Student: The antibody Fv covers a patch of loops, strands and helix on a DUF5666 domain-containing protein from Alcaligenaceae.

The target is: MRALLLALCLSVSSLWACAQPAPQAGDVITLEGRIVLKGNEPFVVAVLESGDRQWDLRGLTRQQMQDLQSRTVTVTGTVARPAGEAGGGMPAQLQVQSIR

The starting design is: VH: QVQLVESGGGVVRPGRSLRLSCAASGFTFSDHGMNWVRQAPGKGLEWVAYIRFNGNRKYYRDSVKGRFTISRDDSKNTLYLQMNSLRTEDTAVYYCARTGMEEIDGYWADTGMDVWGLGTTVTVSS VL: DIVMTQSPLSLSVTPGEPASISCRSSQSLLHELGLNFLDWYLQKPGHSPQLLIYLASKRASGVPDRFSGSGSGTEYTLKISRVEAEDVGVYYCMQDLYFPYTFGQGTKLEIK

Predicted complex (target, then binder):
Amino acid sequence: MRALLLALCLSVSSLWACAQPAPQAGDVITLEGRIVLKGNEPFVVAVLESGDRQWDLRGLTRQQMQDLQSRTVTVTGTVARPAGEAGGGMPAQLQVQSIR
Amino acid sequence: QVQLVESGGGVVRPGRSLRLSCAASGFTFSDHGMNWVRQAPGKGLEWVAYIRFNGNRKYYRDSVKGRFTISRDDSKNTLYLQMNSLRTEDTAVYYCARTGMEEIDGYWADTGMDVWGLGTTVTVSS
Amino acid sequence: DIVMTQSPLSLSVTPGEPASISCRSSQSLLHELGLNFLDWYLQKPGHSPQLLIYLASKRASGVPDRFSGSGSGTEYTLKISRVEAEDVGVYYCMQDLYFPYTFGQGTKLEIK
């Protein structure tokens, strides 16, 4: 019966494969989420709400901010600042490369 | 040529309404927040109202809240000020002014009012 | 509302000499990103206002380098290193950090 060997291999590999590392500065990642505009003058910021995380978006024109607000999009970009303590408690930030 | 041209001023009695228009040209209108600023005869400058570049936030000085409405039509490159229930203290030259913008540390920042129109005169008298 | 207080309210200057105008705000104009949201405007006689300085110290496009701005927090200064006849008019500081935006009362600059 080969099921026991497959179960042992899957349980070891699955435990380690299920732990995804948090995005780090310099990583290129792709996220799906809703773009919302947050903040107030003099700084109005485009934010991607992806799952339970939020990312400040760099590199959008104001035209793109206006056209994309309230839409669900797929964003590919470079992590400029990671979330949490690795980012010094500042908002996570993504340099946009493309949006679909 | 970057340009702002106001119109719609006039002489009216207290309690009446006027609508000011500001025609914009020579720049991408939808990129900029816009302002109305007024100046009573012999007096200093007084900020009146602001509308965000995407139109979804509007701010007013307290003395005009509930009476004035700022709006924009990006398809016509035009800013408006609807002035209802006009009072004698609203007598002024009204300027249309563009908020500048600059990218700082990856964020777009509003800057100063970098383009002004010539103004349109509103006189409210009995 | 943030009160903006200019001094002096009137200034008479010999051509070629320096001029200095101060502006105080009732609250700090320093944003958490380290920028000071204080502008300077000039209104020449019979003209619309024009932007001279934004973010306390940056010159607007086309403004001569004899104009400079400085300051942080609640105190700001506009300096003209060598006053020229074309500099005549009323100078206003304005804060644009918090709504409502507010101007100082103006400083009239004249040539002696």

How are its mutants judged?

Tutor: All structures and effects on binding are computed from a model's assessment of the interface, and none is measured. Each mutant is compared with the baseline, the best design so far. Binder residues are marked heavy or light, the rest belong to the target, and numbering is sequential along each chain.

Student: What do heavy W108Y and A109L do together? The tryptophan hydrogen-bonds to the L60 backbone and lies against R62, while the alanine touches F43.

Tutor: They are predicted to diminish binding. The tyrosine touches L60 and T61 but loses the hydrogen bond and R62, while the leucine stays on F43. Either substitution could be responsible.

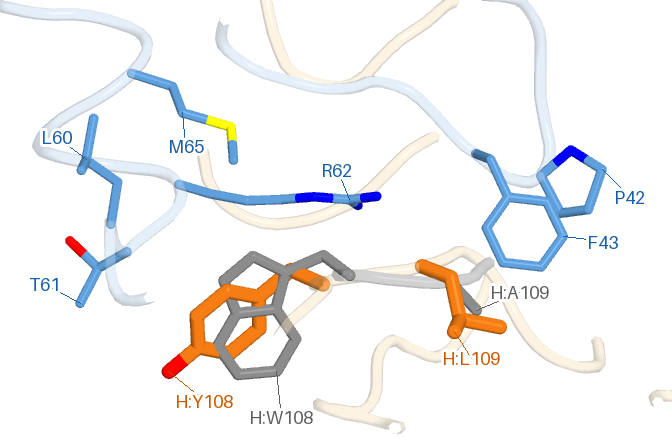
Heavy W108Y and A109L near target F43, L60, T61 and R62, with old side chains gray, new ones orange and target residues blue. Each close-up shows one of several predicted models, with close polar atoms joined by dashes; the text counts only contacts that most of the models share.

Student: And heavy F53Y with light F99M? Heavy F53 rests on V44, R62 and M65, and light F99 on E41.

Tutor: The modelled interface deteriorates. The tyrosine keeps only R62, and the methionine finds no lasting partner. A hydroxyl may be unwelcome beside nonpolar V44 and M65, though the two effects cannot be separated.

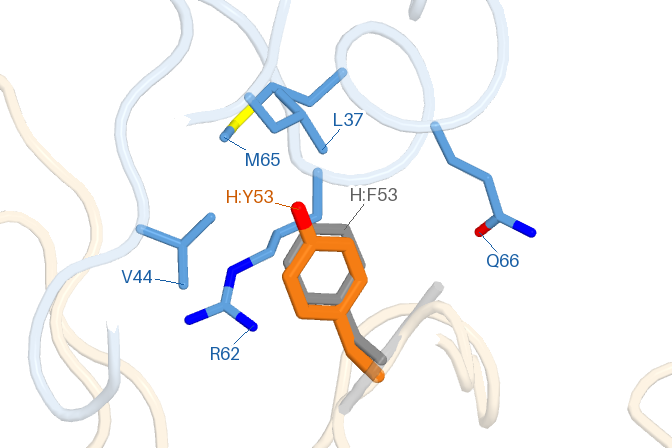
Heavy F53Y beside target V44, R62 and M65.

Student: Heavy R52 forms a salt bridge with E41, hydrogen-bonds to N40 and touches V44. What about heavy R52S?

Tutor: Predicted affinity is lower. Serine hardly reaches E41, and heavy Y50 loses its hydrogen bond there. Heavy R57 takes up a salt bridge with E41, apparently an inadequate replacement.

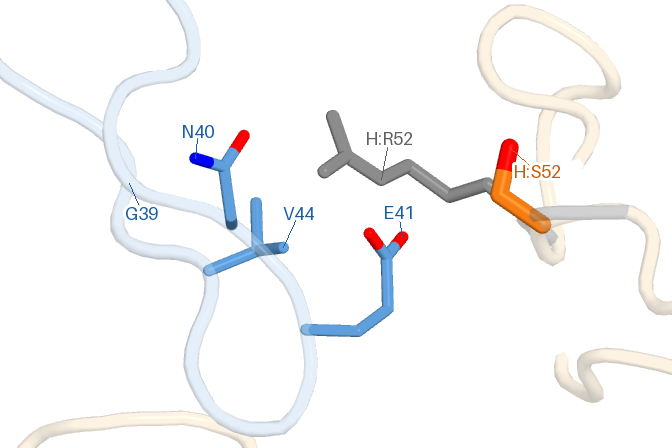
Heavy R52S with target N40, E41 and V44.

Student: What of heavy D110P with light F99G? The aspartate pairs with R62 and makes a backbone hydrogen bond to P42, but sits near the like-charged E41, which the phenylalanine touches.

Tutor: This mutant comes out far behind in the prediction. The binder cannot be placed reliably, so its contacts are unknown. Proline has neither the charge nor the backbone NH, and glycine removes a ring, so both may contribute.

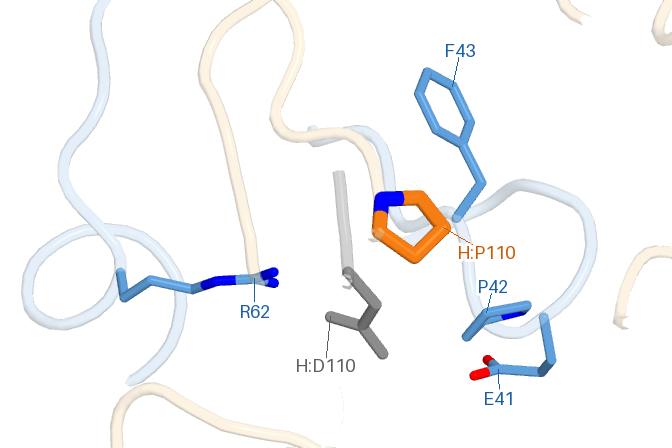
Heavy D110P near target E41, P42 and R62.

Student: How does heavy W108I fare, replacing the tryptophan at L60 and R62?

Tutor: It is predicted to boost binding and becomes the baseline. Isoleucine lies against T61 and R62, without the hydrogen bond to L60. Its compact shape may fit well enough to outweigh that loss.

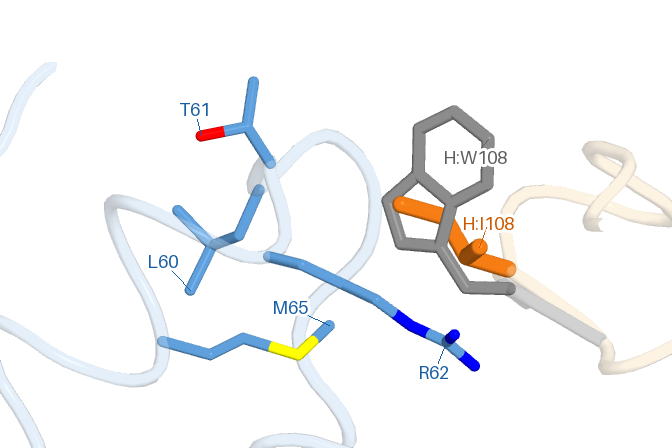
Heavy W108I beside target L60, T61 and R62.

Student: Heavy G33 just grazes R62. What does heavy G33Y do?

Tutor: The modelled interface deteriorates sharply, leaving no dependable binding arrangement. There is probably no room for a large ring here.

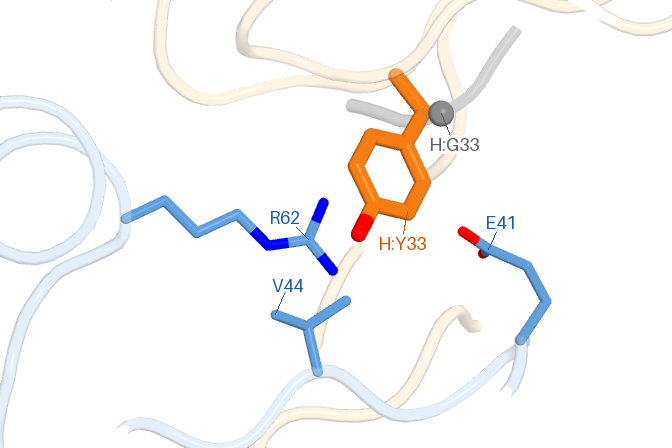
Heavy G33Y near target E41, V44 and R62.

Student: And heavy R57K with light L33M? The arginine has no consistent target contact, and the leucine touches F43.

Tutor: Predicted affinity is higher, and both join the baseline. The lysine also lacks a steady partner, and the methionine stays on F43. Elsewhere, heavy D105 gains a salt bridge with R58 and heavy Y107 leans on it, while hydrogen bonds to N40 and D56 drop out. Flexible methionine may mould better to F43, but neither substitution can be credited alone.

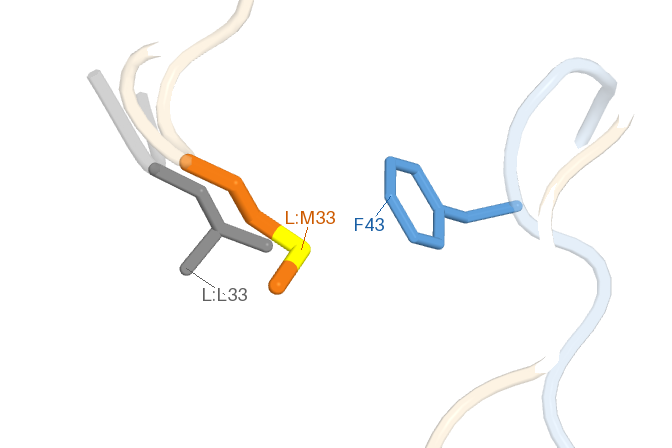
Light L33M beside target F43.

Student: What about light F99Y, on the ring that touches E41?

Tutor: It is predicted to impair binding severely. Tyrosine still rests on E41, so the contacts do not explain the drop. Burying its hydroxyl without a partner is one possible cost.

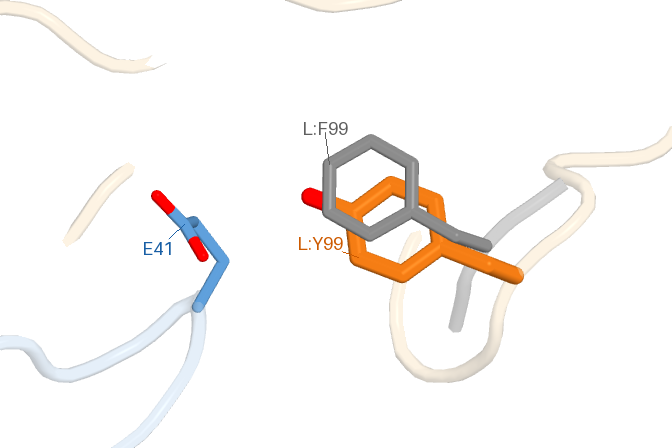
Light F99Y beside target E41.

Student: Heavy D31 makes a backbone hydrogen bond to R62. What happens with heavy D31I?

Tutor: The modelled interface improves, making this the baseline. Isoleucine keeps that bond and settles against R62 and Q63. Nearby, heavy R52 gains a hydrogen bond to the G39 backbone and heavy F53 reaches L37, though heavy S30 loses its bond to Q63. The carbon-rich stems of arginine and glutamine probably suit a nonpolar neighbour.

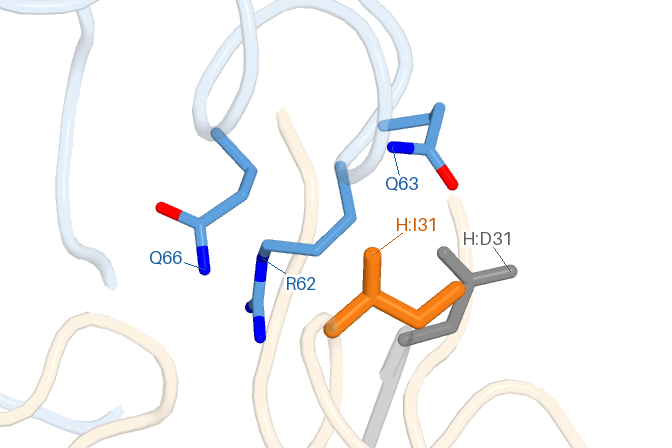
Heavy D31I with target R62, Q63 and Q66.

Student: And heavy S30Y? The serine now has a backbone hydrogen bond to Q66.

Tutor: Predicted affinity is about the same, so serine stays. Tyrosine adds packing and hydrogen bonds at Q63 and D67, while heavy F53 loses M65. The new bonds may merely replace bonds to water.

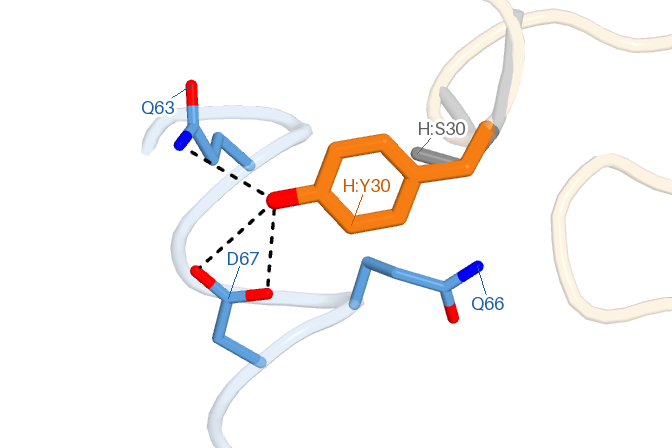
Heavy S30Y near target Q63, Q66 and D67.

Student: Light Y101 only brushes E41. What about light Y101K?

Tutor: It comes out level in the prediction and is not kept. Lysine makes no persistent contact, so a nearby opposite charge does not guarantee a salt bridge.

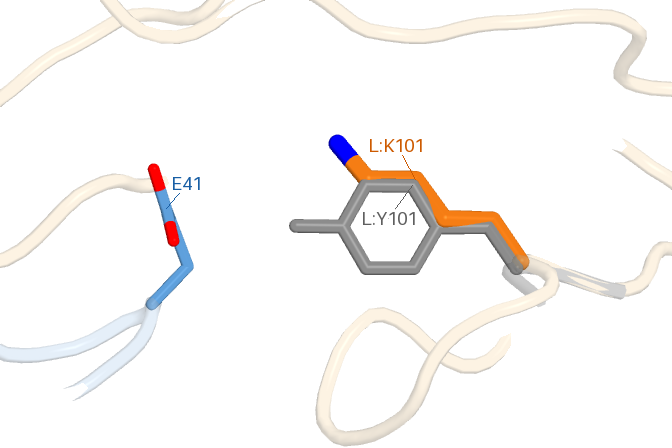
Light Y101K near target E41.

Student: Heavy F53 now sits against L37, R62, M65 and Q66. How does heavy F53S do?

Tutor: Predicted affinity is much lower. Serine hydrogen-bonds to Q66 but gives up the ring's packing, and heavy R52 loses G39 and V44. The ring probably fills a hydrophobic hollow and steadies its neighbour.

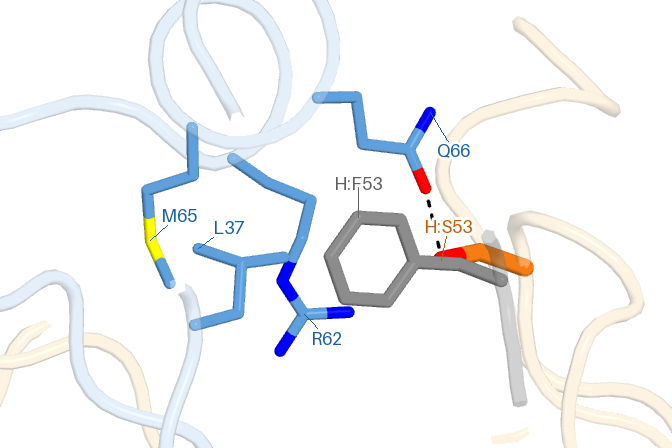
Heavy F53S among target L37, R62, M65 and Q66.

Student: What about heavy D105E? The aspartate holds R58 through a salt bridge and a backbone hydrogen bond.

Tutor: Predicted binding is essentially unchanged, and aspartate remains. Glutamate keeps only the backbone bond, suggesting that this salt bridge adds little.

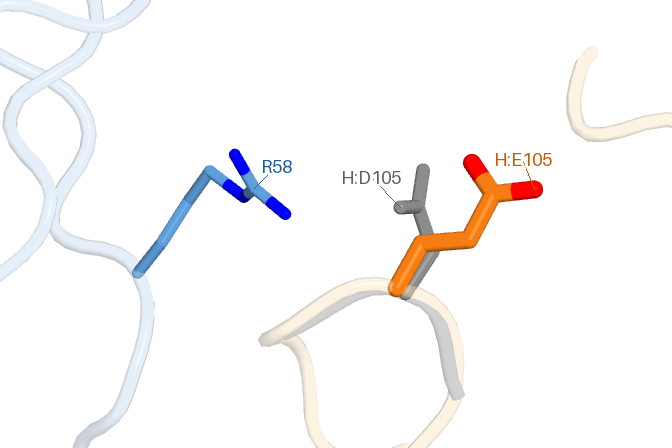
Heavy D105E beside target R58.

Student: And heavy I108L, where isoleucine touches T61 and R62?

Tutor: It comes out behind in the prediction. Leucine touches the same residues, while heavy F53 loses M65 and heavy Y107 gains D56. These shifts give no clear explanation, but isoleucine's branching close to the backbone may fit better.

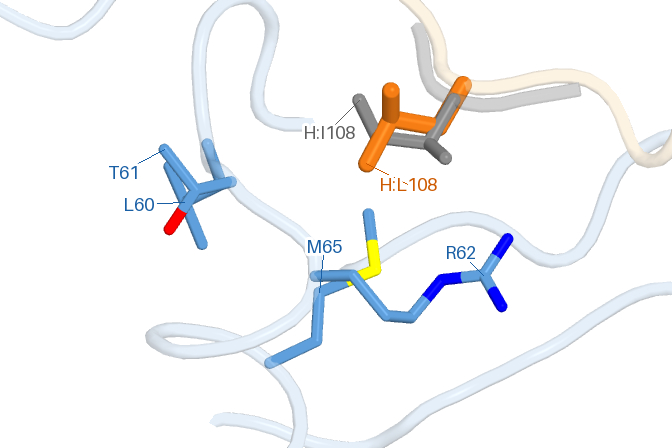
Heavy I108L near target T61, R62 and M65.

Student: Heavy T28 has only glancing contact with Q63. What does heavy T28K do?

Tutor: The modelled interface holds steady, and the baseline stands. Lysine also just skims Q63, so this position seems peripheral.

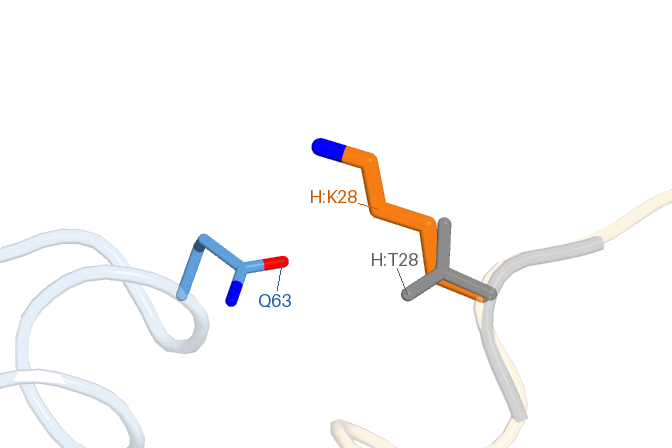
Heavy T28K near target Q63.

Student: What of heavy Y107W? The tyrosine lies against F43, V45 and R58 and hydrogen-bonds to Q93.

Tutor: The prediction is about even, so tyrosine is retained. Tryptophan spreads onto D56, L57 and Q93, but the hydrogen bond goes and heavy F53 loses M65. Gains and losses may cancel.

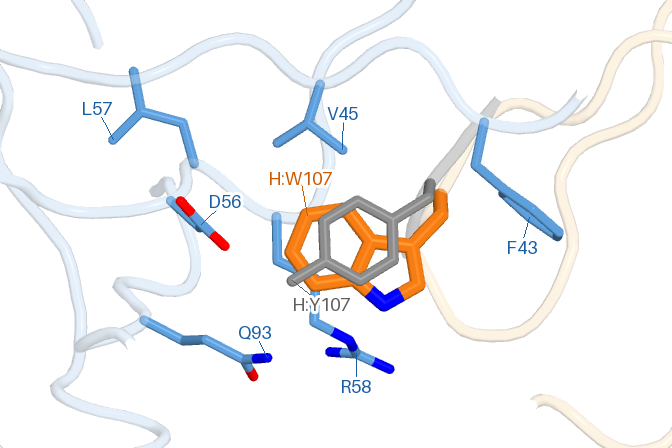
Heavy Y107W among target F43, V45, D56, L57, R58 and Q93.

Student: And heavy G106E with light H31I? The glycine bonds backbone to backbone with G59, and the histidine rests on P42 and F43.

Tutor: The pair is predicted to diminish binding. Glutamate keeps the backbone bond, touches R58 and hydrogen-bonds to Q95, but light I31 scarcely meets F43, and heavy I108 loses R62. Uncovering P42 and F43 may be the cost, though neither substitution is tested alone.

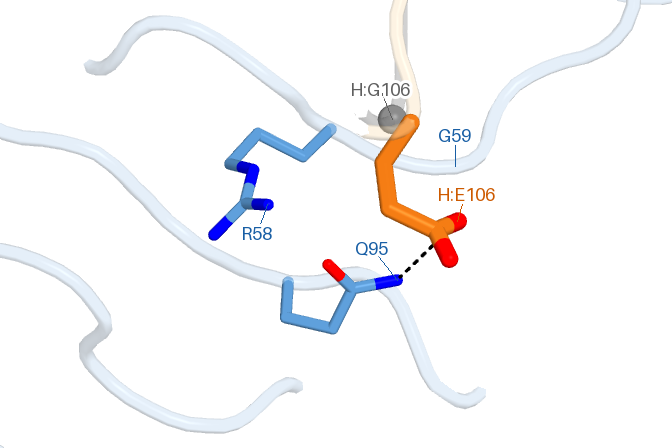
Heavy G106E near target R58, G59 and Q95.

Student: Which design is best overall?

Tutor: The one carrying heavy D31I, R57K and W108I with light L33M. It comes out far ahead of the start in the prediction, with a confidently modelled interface.

Its sequence is: VH: QVQLVESGGGVVRPGRSLRLSCAASGFTFSIHGMNWVRQAPGKGLEWVAYIRFNGNKKYYRDSVKGRFTISRDDSKNTLYLQMNSLRTEDTAVYYCARTGMEEIDGYIADTGMDVWGLGTTVTVSS VL: DIVMTQSPLSLSVTPGEPASISCRSSQSLLHEMGLNFLDWYLQKPGHSPQLLIYLASKRASGVPDRFSGSGSGTEYTLKISRVEAEDVGVYYCMQDLYFPYTFGQGTKLEIK

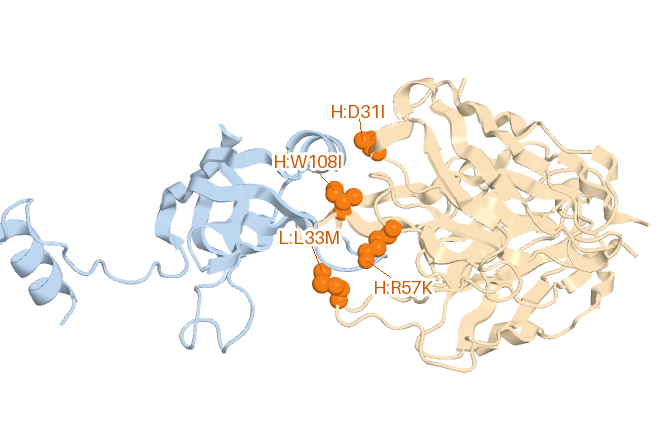
The final complex, with the target pale blue, the binder pale orange and side chains that differ from the start as orange spheres.

Student: So what does this target want from a binder?

Tutor: The predictions favor well-fitted nonpolar side chains around R62 and its helix: isoleucine at heavy 31 and 108, and phenylalanine at heavy 53. At E41 they favor arginine at heavy 52 and phenylalanine at light 99. The best model also covers P42 and F43 with light H31, M33, L35 and F37, and pairs heavy D110 with R62, although their individual contributions are not isolated. Either tyrosine or tryptophan serves at heavy 107.

The predictions argue against bulk at heavy 33, serine at heavy 52 or 53, leucine in place of isoleucine at heavy 108, and a hydroxyl on the light 99 ring. Extra hydrogen bonds at heavy 30, or a positive charge at heavy 28 or light 101, bring no expected gain.